# Design review: a nanobody against MsrA

The target was peptide methionine sulfoxide reductase MsrA from Alphaproteobacteria, an enzyme that repairs oxidized methionine. The site consisted mostly of helices, with adjoining loops.

Target sequence: MQSIYLAGGCFWCTEAIFNQVKGINKIIPGYIGGKTPNPTYNMICNGNTGHAEAIECNFDEKIISLDDILEIFFSTHDPTQLNGQGNDIGTQYRSAIFCSTKLQKNKVDKFINSIQSNYVKKIVTEVKYGETFFKAEEYHFDYFKKNSNVPYCEIVIKPKLEKLKLIHGNKCNKF

Starting nanobody: DVQLVESGGGLVQPGGSLRLSCAASESISRFNYMAWYRQGPGEQRELVAVITKSGTANYADSVKGRFTISRDNAKNMVYLLMSNLRPEDTAVYYCNRLDNDPWGQGTQVTVSS

The two are predicted to dock like this:
Amino acid sequence: MQSIYLAGGCFWCTEAIFNQVKGINKIIPGYIGGKTPNPTYNMICNGNTGHAEAIECNFDEKIISLDDILEIFFSTHDPTQLNGQGNDIGTQYRSAIFCSTKLQKNKVDKFINSIQSNYVKKIVTEVKYGETFFKAEEYHFDYFKKNSNVPYCEIVIKPKLEKLKLIHGNKCNKF
Amino acid sequence: DVQLVESGGGLVQPGGSLRLSCAASESISRFNYMAWYRQGPGEQRELVAVITKSGTANYADSVKGRFTISRDNAKNMVYLLMSNLRPEDTAVYYCNRLDNDPWGQGTQVTVSS
Repeated sequence: MQSIYLAGGCFWCTEAIFNQVKGINKIIPGYIGGKTPNPTYNMICNGNTGHAEAIECNFDEKIISLDDILEIFFSTHDPTQLNGQGNDIGTQYRSAIFCSTKLQKNKVDKFINSIQSNYVKKIVTEVKYGETFFKAEEYHFDYFKKNSNVPYCEIVIKPKLEKLKLIHGNKCNKF
Repeated sequence: DVQLVESGGGLVQPGGSLRLSCAASESISRFNYMAWYRQGPGEQRELVAVITKSGTANYADSVKGRFTISRDNAKNMVYLLMSNLRPEDTAVYYCNRLDNDPWGQGTQVTVSS
């Protein structure tokens, strides 16, 4: 079992994506990479904490590899958009990966270098290790599952899930 | 950025076939994914087909078995062969680098008796 922290825009989106993936034991939405201790969602939305919205992704490396997780992550958000994701603008929506160990960070750096040629623009994803993860408020948990009919879920999240199904359906649970 | 120009749309009867083409202004050989989307009146764009750099293709359930995506990296072309067309396939069709700006103008496909 390993953990990795993935920030690919609004954490409702990232959570919904990785909830479909085989070999993921646990997903927790939260905040990481900033200076403010014990941040709340409202503090994050003000945009001055330095934290990214992210998920803690706990995965079984016997079922799904780190490279598979990274392929899913990079193909389901725009890693070339600085300090935002689509129409969600702000440093809290930045592309970032926070690693559990330096060894994991080195593997992530190598992976990014190997895929850079697939992009016209430079990948701007922040990669760090040793950052403290703060669990989000409980009403954020399983947000898409609980709220699939709200406009954000219909307009932003569902298209990402369709993309996931087409590209990585063999690595996903049945939709 | 890469400019994409779609062509080959038109009016066709139900059960008919069309081949859509997408011409790229730059080499597509480096892009791991090329895709076709469609957008019906008043609808969001939906992903209908994806093809990888190595030629592996995947399709939305609504078009599986009827549509075939292909790419010709030497010519910088992406194609969508559509067969057994139905009225619900009526849409503007776009090719894209998997939901990345910029988008082309698209090509209209109308399936009507």

Initially, binder residues Y33, L47, V50, N58 and L98 gathered around the target helix bearing K163, L166 and I167. The binder's Q44 hydrogen-bonded to the backbone of target I155, and its D61 formed a salt bridge with target K165.

All structures and binding changes were computed, not measured in the lab. Each variant mutated the running best binder, and numbering is sequential along each chain rather than by an antibody scheme.

## 1. Positions 30 and 31

R to L at position 30 with F to N at position 31 pushed predicted binding sharply downward. Both original CDR1 residues had grazed target N118, with R30 also near target S117. The variant could not be placed reliably, leaving the cause unresolved.

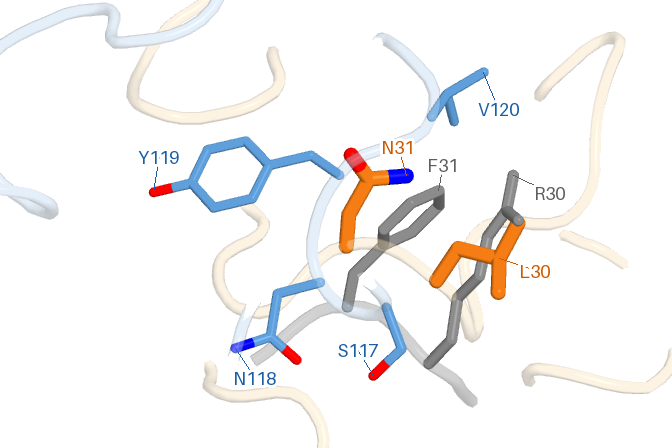
Mutations R to L at 30 and F to N at 31, old side chains gray and new orange, with target S117 to V120 in blue. These views use one predicted model apiece and draw its polar contacts as dashes; the text follows the consensus of the predictions, so the two can differ.

## 2. Positions 59 and 98

The model suggested that Y to V at position 59 with L to Y at position 98 left affinity far lower. No dependable pose emerged. Binder L98 had rested against target K163 and I167, where tyrosine may have fitted poorly, but neither mutation was isolated.

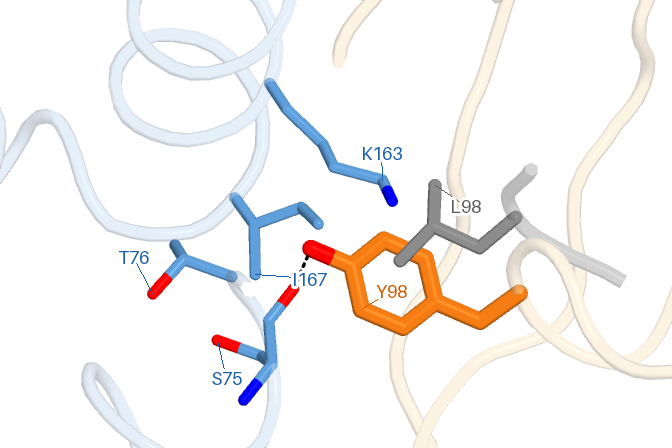
Mutation L to Y at 98, with target S75, T76, K163 and I167.

## 3. Positions 30 and 59

For R to V at position 30 with Y to F at position 59, the computed verdict was an impaired binder. The original residues had only brushed the target, and the uncertain new pose offered no explanation.

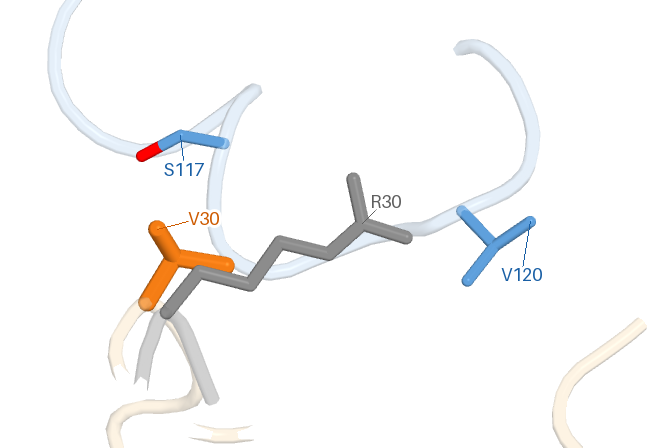
Mutation R to V at 30, with target S117 and V120.

## 4. Position 33

With Y to L at position 33 in place, predicted binding was far weaker than for the running best, still the starting design. The ring had packed against target I167, and the lack of a reliable pose without it suggested an anchoring role.

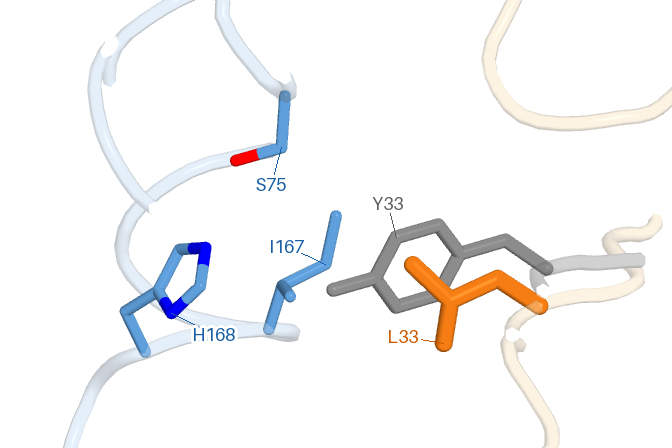
Mutation Y to L at 33, with target S75, I167 and H168.

## 5. Positions 59 and 101

With Y to S at position 59 and D to E at position 101 included, the binder was expected to outbind the running best, and replaced it. Position 59 still grazed target L166, and 101 still made no lasting contact. Elsewhere, binder N32 gained a hydrogen bond to target N118, while binder Y33 and V50 met target S75 and I167 respectively, suggesting a shift in seating.

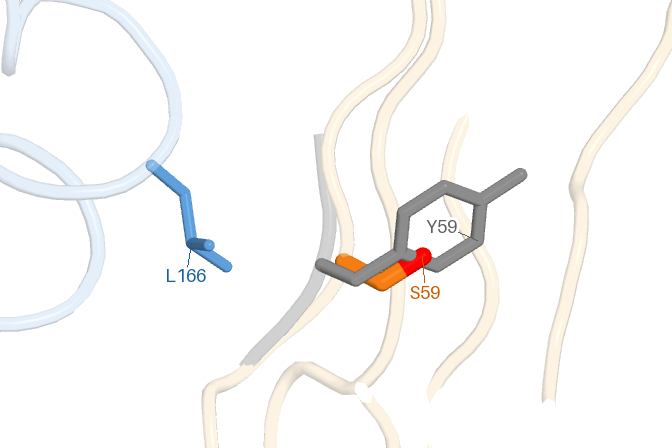
Mutation Y to S at 59, with target L166.

## 6. Position 99

The model estimated that D to E at position 99 diminished binding. This CDR3 residue traded a salt bridge with target K163 for packing against target Y119, apparently a poor exchange despite the conserved charge.

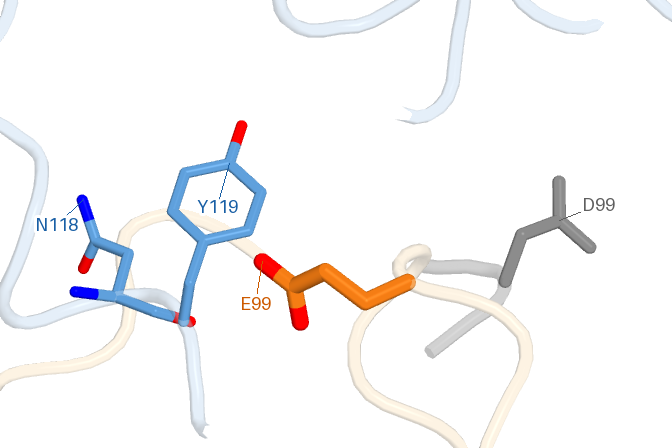
Mutation D to E at 99, with target N118 and Y119, the old binder overlaid on the new pose.

## 7. Position 32

N to Y at position 32 drove modelled binding steeply downward. The asparagine had packed against and hydrogen-bonded to target N118. This design may have depended on that contact, though the variant gave no trustworthy pose to inspect.

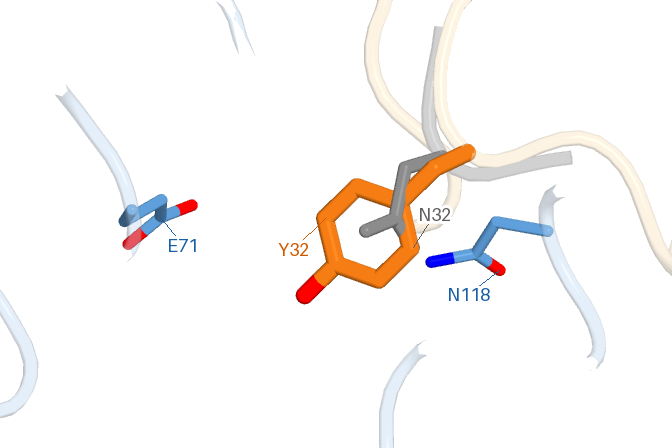
Mutation N to Y at 32, overlaid on the earlier pose, with target E71 and N118.

## 8. Position 100

The model suggested that N to L at position 100 left affinity far higher, and the mutation was kept. Asparagine had made no stable contact, whereas leucine packed against target D78 and Y119. A nonpolar side chain plausibly suited the aromatic ring there, giving CDR3 another foothold.

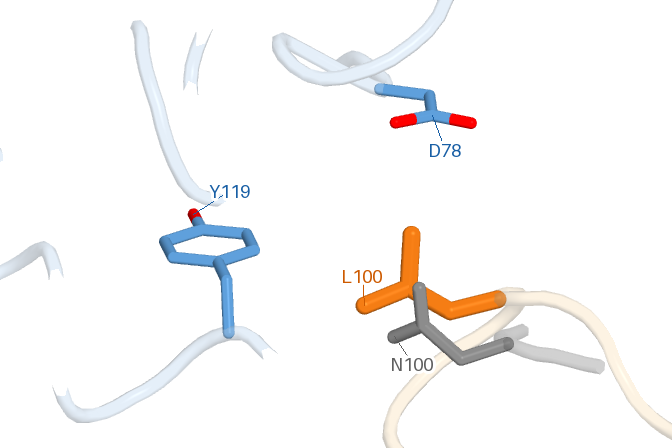
Mutation N to L at 100, with target D78 and Y119.

## 9. Position 97

For R to F at position 97, the predicted verdict was an improved binder, which became the running best. Arginine had skimmed target N118 and V120; phenylalanine settled against V120, probably a better match for that hydrophobic side chain. Target Y119 also gained packing from binder F31 and a backbone hydrogen bond from binder R30.

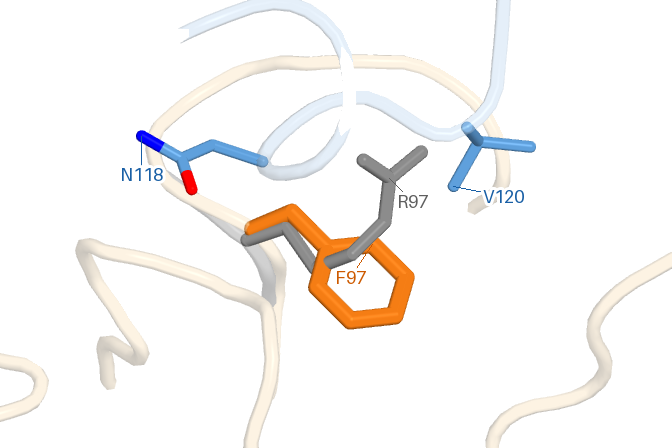
Mutation R to F at 97, with target N118 and V120.

## 10. Positions 32, 50, 59 and 97

With N to H at position 32, V to I at 50, S to E at 59 and F to M at 97, predicted binding was weaker than for the running best. Positions 50 and 59 kept their contacts, but 32 and 97 loosened from target N118 and V120 respectively. Binder F31 and K53 also lost contacts, and together these losses perhaps outweighed a salt bridge from binder D99 to target K163.

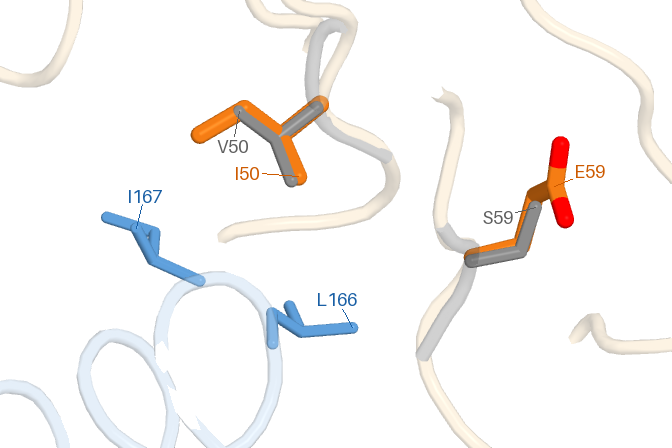
Mutations V to I at 50 and S to E at 59, with target L166 and I167.

## 11. Positions 30 and 97

Carrying R to Y at position 30 and F to H at position 97, the binder was expected to fall far short of the running best. Tyrosine did not reproduce arginine's hydrogen bonds to the target backbone at S117 and Y119, and the more polar histidine scarcely reached target V120. Either loss could have contributed.

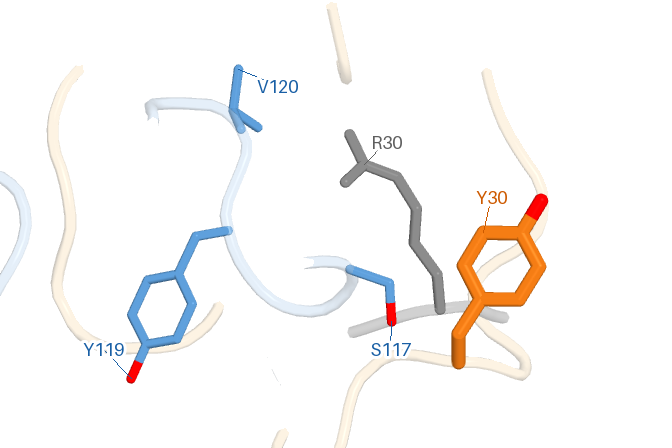
Mutation R to Y at 30, with target S117, Y119 and V120.

## 12. Position 33

The model estimated that Y to L at position 33 greatly diminished binding in this background. Leucine still met target I167 but lost tyrosine's packing against target S75 and hydrogen bond to target E71, presumably for lack of reach and a hydroxyl. Binder N32, V50 and K53 lost contacts too.

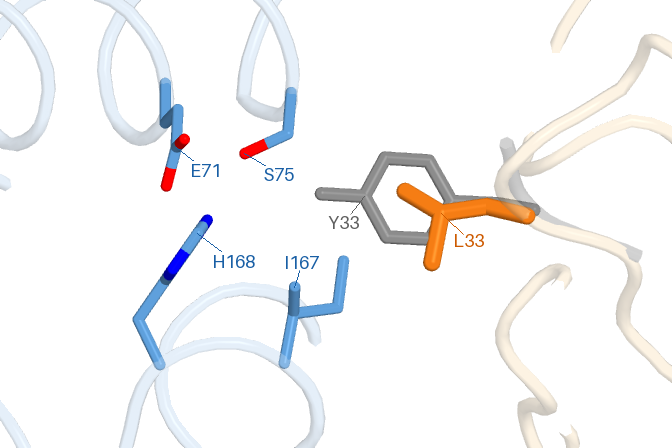
Mutation Y to L at 33, with target E71, S75, I167 and H168.

## 13. Positions 52, 53, 97 and 99

Together, T to S at position 52, K to R at 53, F to R at 97 and D to E at 99 pushed predicted binding far downward. Position 52 stayed out of steady contact, 53 kept its bond to target N118, and 99 formed a salt bridge with target K163. However, 97 loosened from target V120, and binder R30 and F31 lost their hold on target Y119, apparently undoing the gains of variant 9.

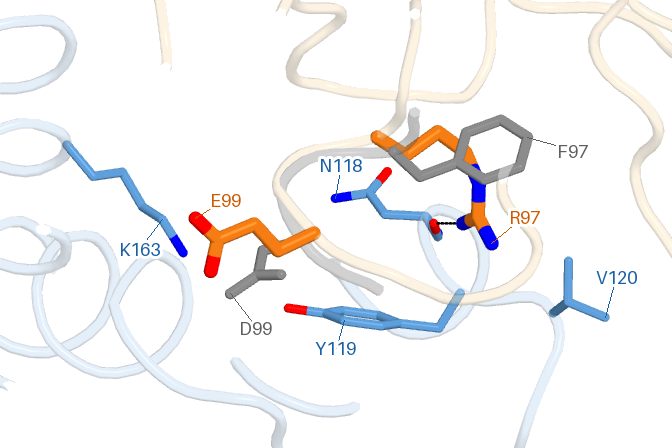
Mutations F to R at 97 and D to E at 99, with target N118, Y119, V120 and K163.

## 14. Position 32

The model suggested that N to Y at position 32 now left affinity about where it was, and it was not kept. Tyrosine only grazed target N118, and binder K53 and L98 lost contacts. Binder F97 and L100, acquired since variant 7, may have made the mutation tolerable.

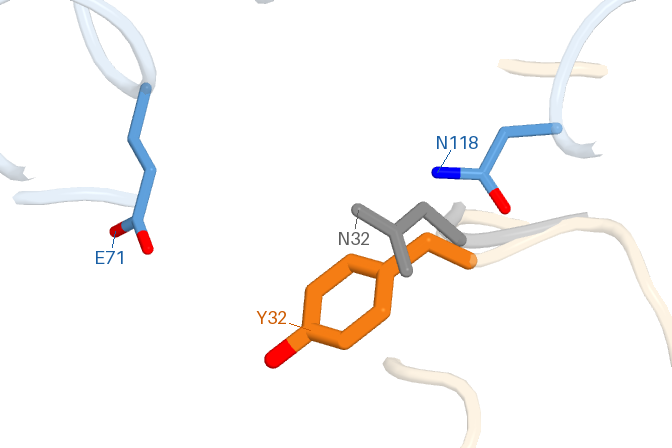
Mutation N to Y at 32, with target E71 and N118.

## 15. Positions 32, 33, 97 and 98

For N to Y at position 32, Y to L at 33, F to L at 97 and L to G at 98, the computed verdict was an improved binder, and all were carried forward. Binder Y32 hydrogen-bonded to target E71 and lay against target E71, S75, N118 and I167. It seemed to inherit the old Y33's role, perhaps using room freed by the smaller L33, which still met target I167.

Binder G98 exchanged side-chain packing for a backbone hydrogen bond to target K163, while binder L97 only brushed target V120. No single mutation could be credited.

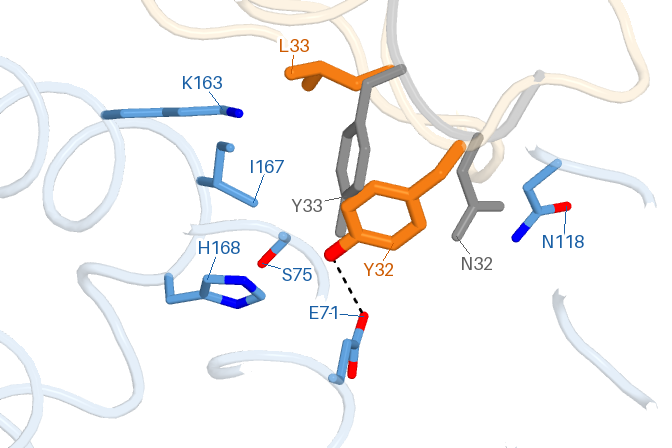
Mutations N to Y at 32 and Y to L at 33, with target residues including E71, S75, N118 and I167.

## 16. Positions 32 and 33

With Y to G at position 32 and L to G at position 33, modelled binding was far weaker than for the running best, and no reliable pose remained. Glycines removed the side chains covering target E71, S75, N118 and I167, and may also have made CDR1 too flexible.

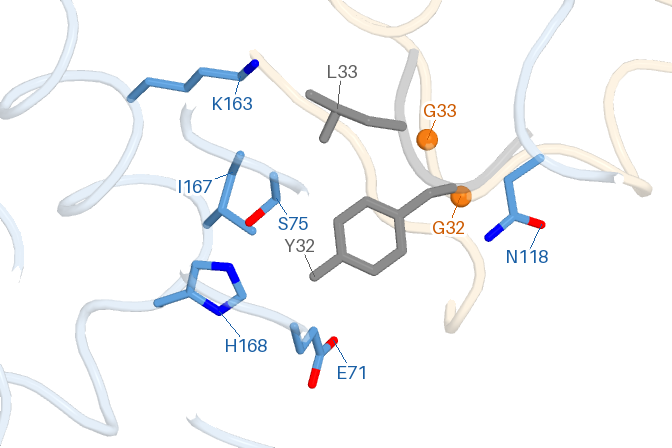
Mutations Y to G at 32 and L to G at 33, overlaid on the earlier pose, with target residues including E71, S75 and I167.

## 17. Position 59

With S to Y at position 59 included, the binder was expected to underperform the running best. Both residues merely grazed target L166, so contacts did not explain the preference for serine.

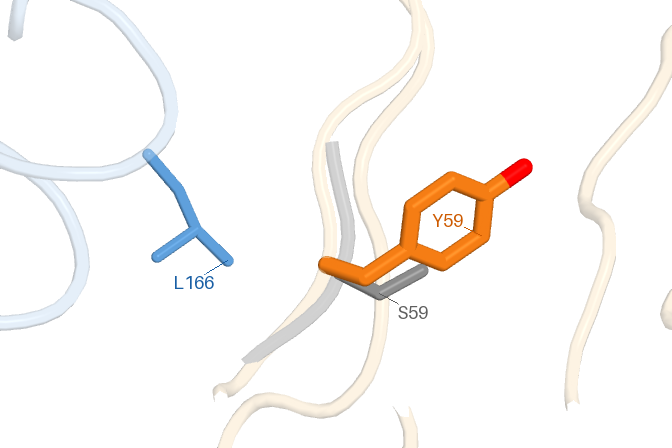
Mutation S to Y at 59, with target L166.

## 18. Position 30

The model estimated that R to S at position 30 diminished binding. Serine packed against target S117 and kept the hydrogen bond to its backbone, but lost the one to target Y119, probably being too short to span both.

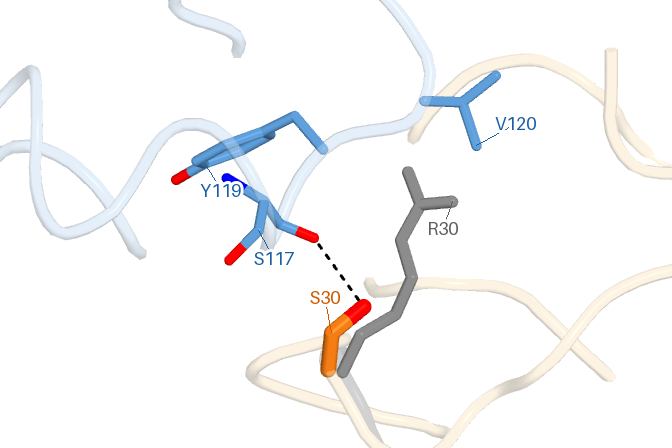
Mutation R to S at 30, with target S117, Y119 and V120.

## The resulting design and the target's preferences

Variant 15 was best overall, with a confidently modelled interface and far better predicted binding than the start. It carried the new residues Y32, L33, S59, L97, G98, L100 and E101.

Final sequence: DVQLVESGGGLVQPGGSLRLSCAASESISRFYLMAWYRQGPGEQRELVAVITKSGTANSADSVKGRFTISRDNAKNMVYLLMSNLRPEDTAVYYCNLGDLEPWGQGTQVTVSS

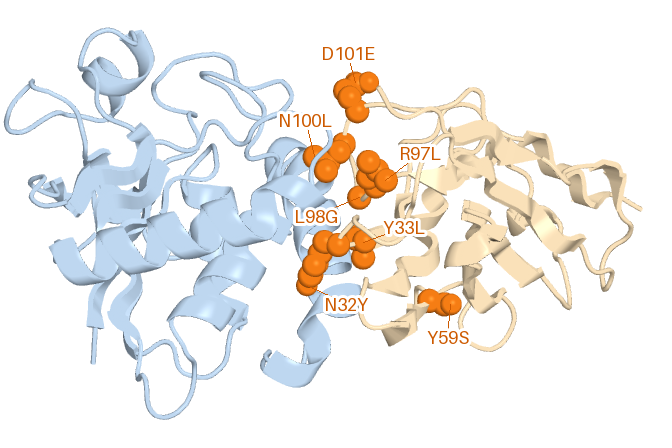
The final complex, with the target pale blue, the binder pale orange and the changed side chains as orange spheres.

The predictions favored a binder that covered target L166 and I167 with nonpolar side chains, here L33, L47 and V50. Binder Q44, K53, N58 and D61 added polar contacts, though their individual value was not tested.

At target S117 to V120, the predictions favored a long hydrogen-bond donor, arginine, at binder position 30, and hydrophobic residues at 97 and 100. Leucine at 100, against target D78 and Y119, gave the largest predicted gain from a single mutation. Target E71 and S75 were best served by a CDR1 tyrosine, either at 33 or, alongside the other mutations of variant 15, at 32. Serine was preferred to tyrosine at binder position 59.

The predictions argued against leaving both 32 and 33 without tyrosine, replacing R30, lengthening D99 or putting a polar residue at 97. Adding a salt bridge to target K163 never offset losses elsewhere. Background mattered as well: Y32 and L33 had each been strongly disfavored alone in earlier designs, yet both belonged to the most favored one.